Side-chain substitutions in a minibinder against a YcnI-like protein

The target was a YcnI-like domain-containing protein from Rhodospirillales: MPRRFPVAAGCAILISGLMGAPASAHVVLDTREAPAGSYFKGLFRIGHGCGTSPTVRVTVQIPSGILSVRPQPKAGWTIDIRKKTLPEPVAGPHGKTVTEVVSEIVWDGGSLPNEHFDEFALQMKLPDAADGGVLIFPVIQDCVQGTRAWVEVPTPGQSRRDLTSPAPILTLTANPQAHKH

The starting design was a minibinder of 74 residues: MSEEELEAMVYFAKPFMPSGPGRAFYDLYERWRRGERLSEAEEERLVRLGKYVAEEFRTYQRAVRRYTGKRRPR

Backbone model:
Amino acid sequence: MPRRFPVAAGCAILISGLMGAPASAHVVLDTREAPAGSYFKGLFRIGHGCGTSPTVRVTVQIPSGILSVRPQPKAGWTIDIRKKTLPEPVAGPHGKTVTEVVSEIVWDGGSLPNEHFDEFALQMKLPDAADGGVLIFPVIQDCVQGTRAWVEVPTPGQSRRDLTSPAPILTLTANPQAHKH
Amino acid sequence: MSEEELEAMVYFAKPFMPSGPGRAFYDLYERWRRGERLSEAEEERLVRLGKYVAEEFRTYQRAVRRYTGKRRPR
Repeated sequence: MPRRFPVAAGCAILISGLMGAPASAHVVLDTREAPAGSYFKGLFRIGHGCGTSPTVRVTVQIPSGILSVRPQPKAGWTIDIRKKTLPEPVAGPHGKTVTEVVSEIVWDGGSLPNEHFDEFALQMKLPDAADGGVLIFPVIQDCVQGTRAWVEVPTPGQSRRDLTSPAPILTLTANPQAHKH
Repeated sequence: MSEEELEAMVYFAKPFMPSGPGRAFYDLYERWRRGERLSEAEEERLVRLGKYVAEEFRTYQRAVRRYTGKRRPR
């Protein structure tokens, strides 16, 4: 019995509709969701230089509402912690009043080759957010030659997918401590 | 500031500052916008928070213009 397979050459269409590079080409957080009010270790992943140029400075801007954040020590990098005054005192952890917060953390003086990846770590207390929300962490990546600024956020009606250089975000989920009955 | 700039600043504050000064500003702003009468202390607070949020918004706008190179079409 002859077998017959009609060979539809599945015109394996090279769907040139492959849009854009994978999200891993952007500076992103490794974990992109976390419960509101939790302690969170943010890992900012850098997978490329500026073109082929090595990364030598990473600046992470800390969104308002984070009252406690500390960078992890990183061999080969000098860490600068910059602060700003809040417009009013707020209640912080352990019953303390907070009037000053970290505004930026800068890793400087290292060298991250374009062919490597690395992660820049922050430990932080995430704010309470009754309805969830989105935290934005703008990142300035300075290289031996050039700068990449991961600072864009969508305007009304714009999708994040349409942004060339989106800022890393963290989506806050409902507080699991608020009663998981 | 112009009405358009205020609306852009409020849009900036609401989805991307879910707590802290941005959320507090948004909550007071929405009460005021809906016509609720704010106390004198609440009005002073709204102005103070608004100045703080406006400065963060301007910093964001400067970073976007400086580093993204976006241009208006002709």

The site combined exposed strands with flanking loops. Target residues V134, I136, P138, I140, A149, V151 and V153 formed a largely nonpolar surface, bordered by accessible backbone from V151 to T155. A more polar region included the target's S64, K84 and E88, alongside P87. All structures and effects on binding described here were computed by modelling the complex, and none was measured.

The binder's first helix placed Y11 and F16 against the nonpolar surface and its border. Its third helix spanned the site, with R45, R48, L49, Y52 and E56 in the polar region and Y60, A63 and Y67 on the nonpolar one. Each trial was made from, and compared with, the best design so far, called the template.

Trial 1 combined F to L at position 16 with R to G at position 45, and was predicted to impair binding severely. In the template, F16 had rested on the target's I136 and V153, and R45 had formed a salt bridge with target E88. The variant could not be placed reliably on the target, so its contacts were unknown. Leucine offers less surface than phenylalanine and glycine tends to destabilize helices, but the contributions could not be separated.

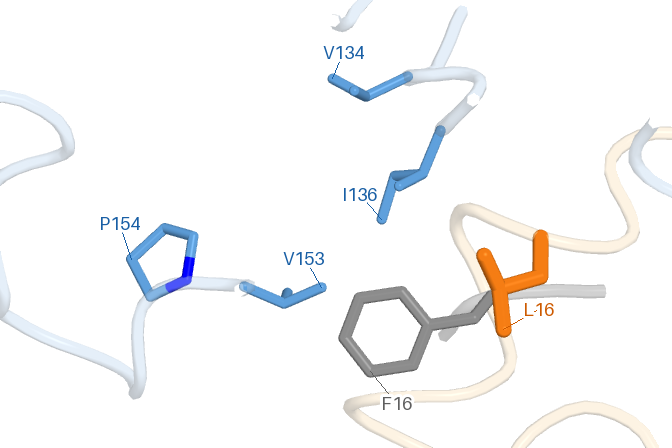
F to L at position 16, with the old side chain in gray, the new one in orange, and target residues V134, I136, V153 and P154 in blue. Throughout, dashed lines are the polar contacts of just the one model drawn; the text follows the consensus of the predictions, so the two can differ.

Trial 2, R to W at position 72, was predicted to improve binding greatly. The arginine, in the loop after the third helix, had made no consistent contact. Tryptophan lay against the target's V153 and T155 and formed a hydrogen bond to the backbone of V153, while binder Y60 gained one to the backbone of target V151. An indole combines a broad nonpolar face with a hydrogen-bond donor, which probably suited this edge of the site. The variant became the template.

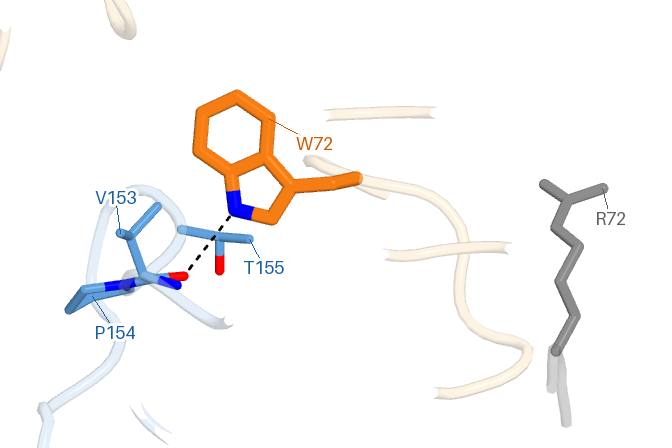
R to W at position 72 beside target V153, P154 and T155, with the old binder superimposed on the new pose.

In trial 3, R to Y at position 48 was predicted to impair binding. Tyrosine preserved the arginine's packing against target P87 and the hydrogen bond to its backbone, but gave up the salt bridge to target E88. Binder S19 and L49 also lost some packing, and Y52 lost its hydrogen bond to target S64. Removal of a positive charge near the glutamate was a plausible cause, and R48 was retained.

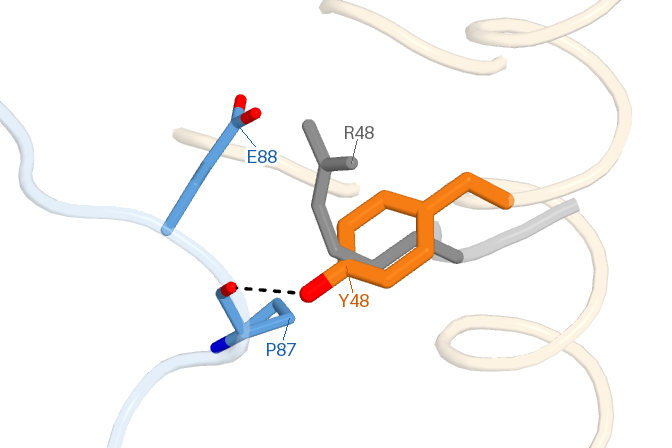
R to Y at position 48, with target P87 and E88.

Trial 4 paired F to N at position 16 with Y to V at position 60, and the prediction was impaired binding. Where F16 had covered the target's V134 and I136, asparagine reached only I136. Y60 had contacted target V153 and hydrogen-bonded to the backbone of V151 and V153, whereas valine merely grazed them. New contacts from binder A63 and V64 to target V151 apparently did not compensate for the removal of two rings from the nonpolar surface. Neither substitution was kept.

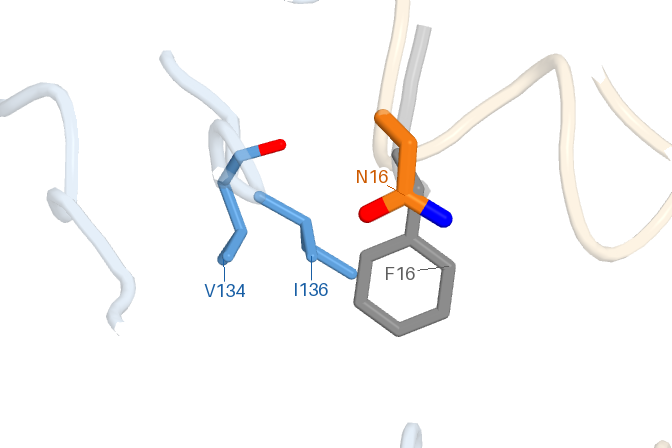
F to N at position 16, with target V134 and I136.

Trial 5, Y to K at position 67, was predicted to impair binding strongly. Near the end of the third helix, the tyrosine had lain across the target's I140, T147 and A149, and lysine held only A149. The binder shifted, and both Y11 and Y60 lost hydrogen bonding to the target backbone. A flexible, charged chain seemed a poor replacement for a ring that had helped to seat the helix on the strands. The template kept Y67.

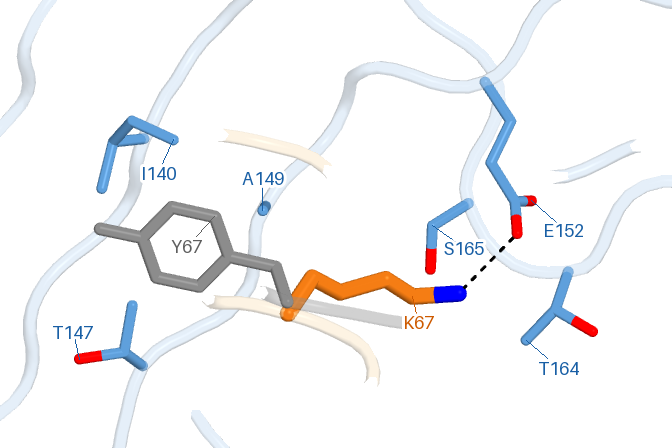
Y to K at position 67, with target residues including I140, T147 and A149.

Binding was also predicted to be impaired in trial 6, by L to Y at position 49. Like leucine, tyrosine lay against the target's P87 and E88, and it added a hydrogen bond to E88. Binder S19 gained a backbone partner in target G65, but R48 and Y52 lost their hydrogen bonds to target P87 and S64, respectively. The larger ring may have disturbed its neighbors on the helix, and it was not carried forward.

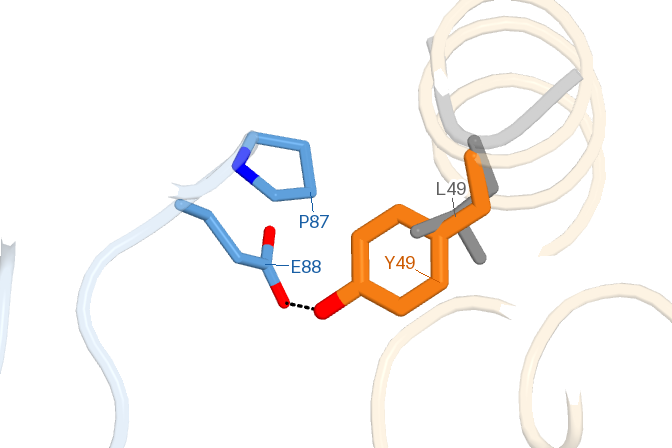
L to Y at position 49, with target P87 and E88.

Trial 7, M to Q at position 17, left predicted binding essentially unchanged. This loop residue only brushed the target, at S64 as methionine and at V134 as glutamine, which probably explained the tolerance. Added packing by binder P18 and P21 brought no evident benefit, and the template stood.

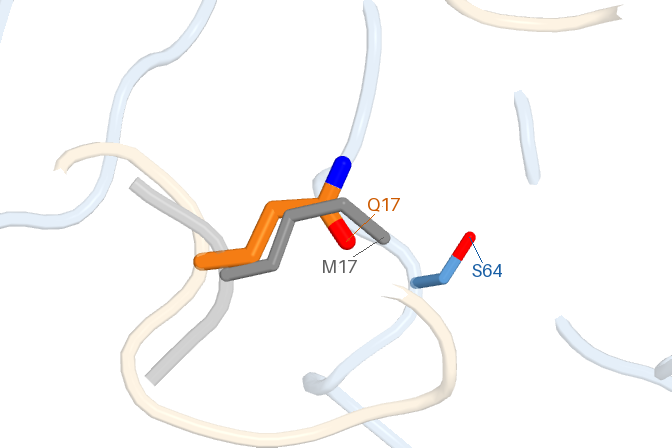
M to Q at position 17, with target S64.

Trial 8 combined L to Y at position 49 with W to H at position 72, and was predicted to impair binding greatly. Y49 made the same contacts as in trial 6. Histidine failed to maintain the tryptophan's hold on target V153 and T155, and binder Y60 lost its hydrogen bonds to the target backbone. Because the penalty exceeded that of Y49 alone, the smaller ring at position 72 probably accounted for the difference. Both substitutions were dropped.

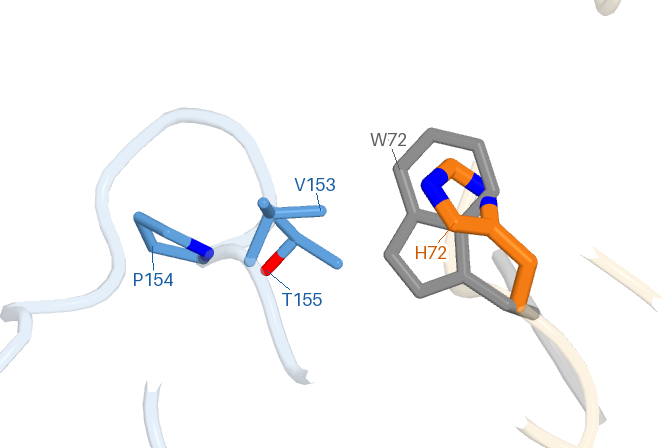
W to H at position 72, with target V153, P154 and T155.

In trial 9, E to Q at position 56 and K to Y at position 70 were together predicted to impair binding severely. Binder E56 had paired with target K84, and binder K70, just beyond the third helix, with target E152. No dependable arrangement of the complex emerged for the variant. Each substitution removed the charge needed for a salt bridge, although which mattered more remained open. The template was unchanged.

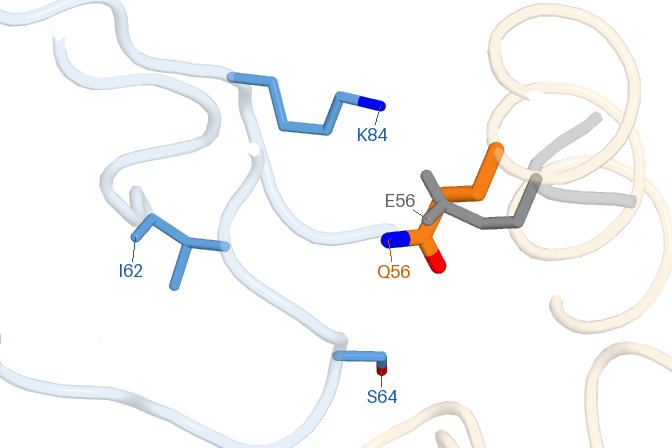
E to Q at position 56, with target I62, S64 and K84.

Trial 10, Y to H at position 11 with Y to F at position 60, was predicted to leave binding about the same. Histidine still met target P156 and phenylalanine still met target V153, but the hydrogen bonds from both tyrosines to the target backbone disappeared. This suggested that ring packing mattered more than the hydroxyl groups at these positions, though opposing effects could have cancelled. Both tyrosines stayed in the template.

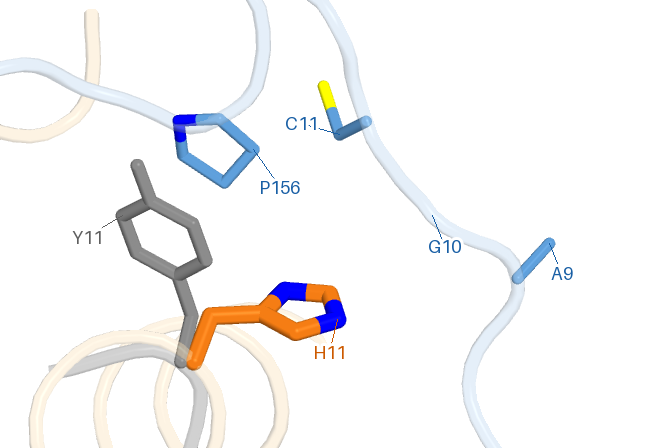
Y to H at position 11 with target A9, G10, C11 and P156, the old binder being overlaid on the new pose.

Trial 11 joined F to Y at position 16 with A to L at position 63, and was predicted to improve binding. Y16 kept the contacts with target V134 and I136 and extended to V153. Alanine had scarcely reached target V151, whereas leucine settled against both V151 and P138. Binder Y60 also gained contact with target I136, and binder P21 with target V90. Fuller coverage of the nonpolar surface was the likely benefit, although neither substitution could be credited alone. Both entered the template alongside W72.

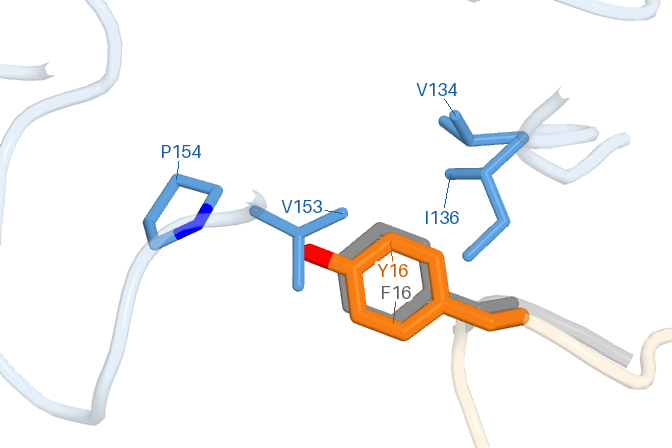
F to Y at position 16, with target V134, I136, V153 and P154.

Trial 12 joined Y to W at position 11 with S to P at position 19, and was predicted to impair binding. Tryptophan met the same target residues as tyrosine, T155 and P156. Proline replaced the serine's glancing contacts with packing against target P127, D128 and A129. The binder moved, however, and its P18, P21 and Y60 parted from target A129, V90 and I136, respectively. Either a stiffer loop or a bulkier ring might have caused the shift, and neither was adopted.

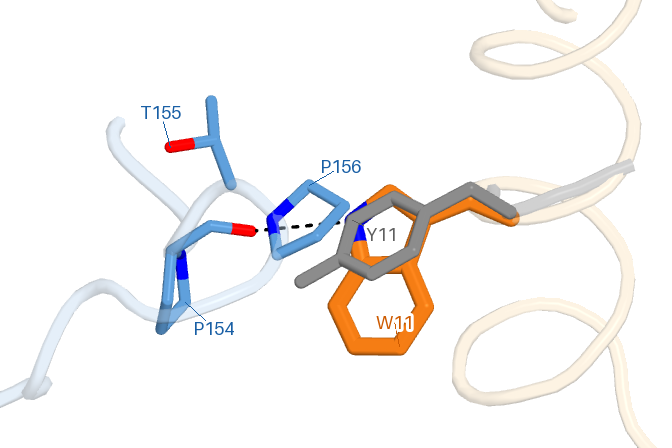
Y to W at position 11, with target P154, T155 and P156.

In trial 13, R to Q at position 74 had no appreciable predicted effect on binding. The binder's terminal arginine had lacked a stable partner, and glutamine only skimmed target T155. The position appeared peripheral, and R74 remained.

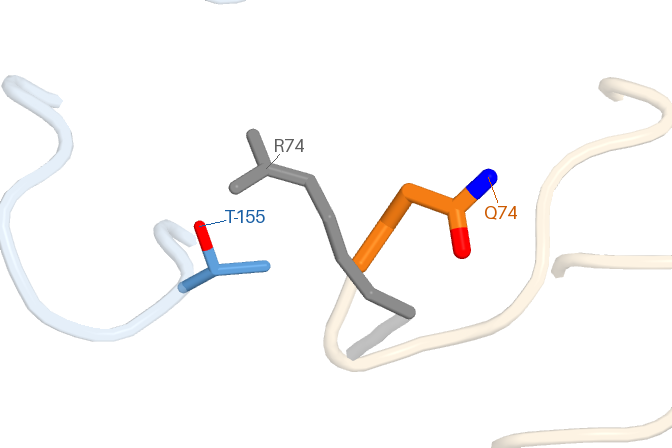
R to Q at position 74, with target T155.

Trial 14, L to Y at position 63, was predicted to impair binding. Tyrosine abandoned the leucine's contacts with target P138 and V151, instead lying against target Q61 and hydrogen-bonding to Q61 and E104. Binder P21 also lost target V90. Surface hydrogen bonds compete with water, and these probably did not repay the lost nonpolar packing. The template kept L63.

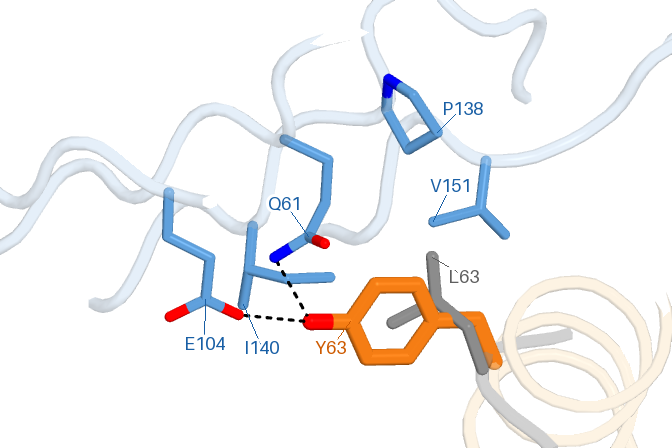
L to Y at position 63, with target Q61, E104, P138, I140 and V151.

Trial 15, R to K at position 45, was predicted to improve binding. The arginine's salt bridge to target E88 vanished, lysine found no lasting partner, and nearby packing against target P87 and E88 diminished. Elsewhere, binder E56 gained hydrogen bonds to the side chain and backbone of target S64, and binder S19 met target A129. A small readjustment may have favored these interactions, but the contacts at position 45 did not themselves explain the gain. The substitution was kept.

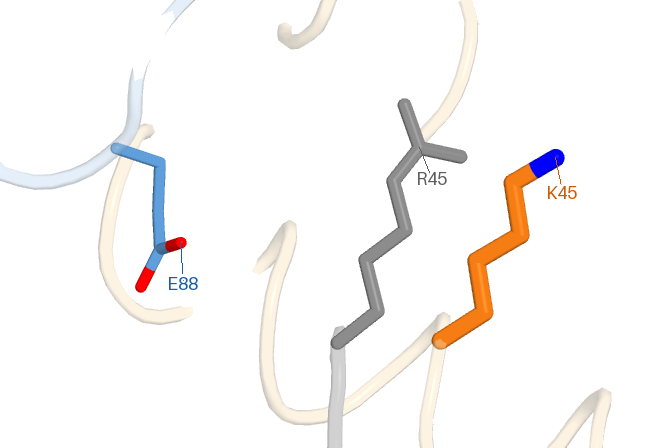
R to K at position 45, with target E88.

The best design of the series carried Y16, K45, L63 and W72, and was predicted to bind far better than the starting design, with a confidently modelled interface: MSEEELEAMVYFAKPYMPSGPGRAFYDLYERWRRGERLSEAEEEKLVRLGKYVAEEFRTYQRLVRRYTGKRWPR

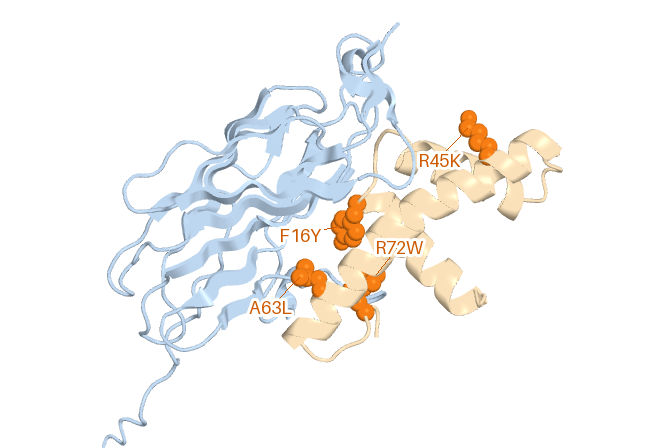
The final complex, with the target in pale blue, the binder in pale orange, and the side chains that differ from the start as orange spheres.

Taken together, the predictions favored a binder that covered the target's nonpolar surface with large, well-fitted side chains. The clearest cases were tryptophan at position 72, against target V153 and T155, and tyrosine at position 67, across target I140, T147 and A149. Leucine suited position 63, over target P138 and V151. Paired substitutions pointed to aromatic rings at positions 16 and 60, with the hydroxyl at 60 apparently dispensable. Among charged residues, the predictions favored arginine at position 48 and retention of E56 and K70, which were tested only together. Position 45 did better with lysine and needed no salt bridge, while positions 17 and 74 tolerated glutamine.

The predictions disfavored replacing the main rings with smaller or charged side chains, placing tyrosine at positions 48, 49 or 63, and combining W11 with P19. An added hydrogen bond gave no predicted advantage when it came at the expense of nonpolar packing or of the bonds made by neighboring residues.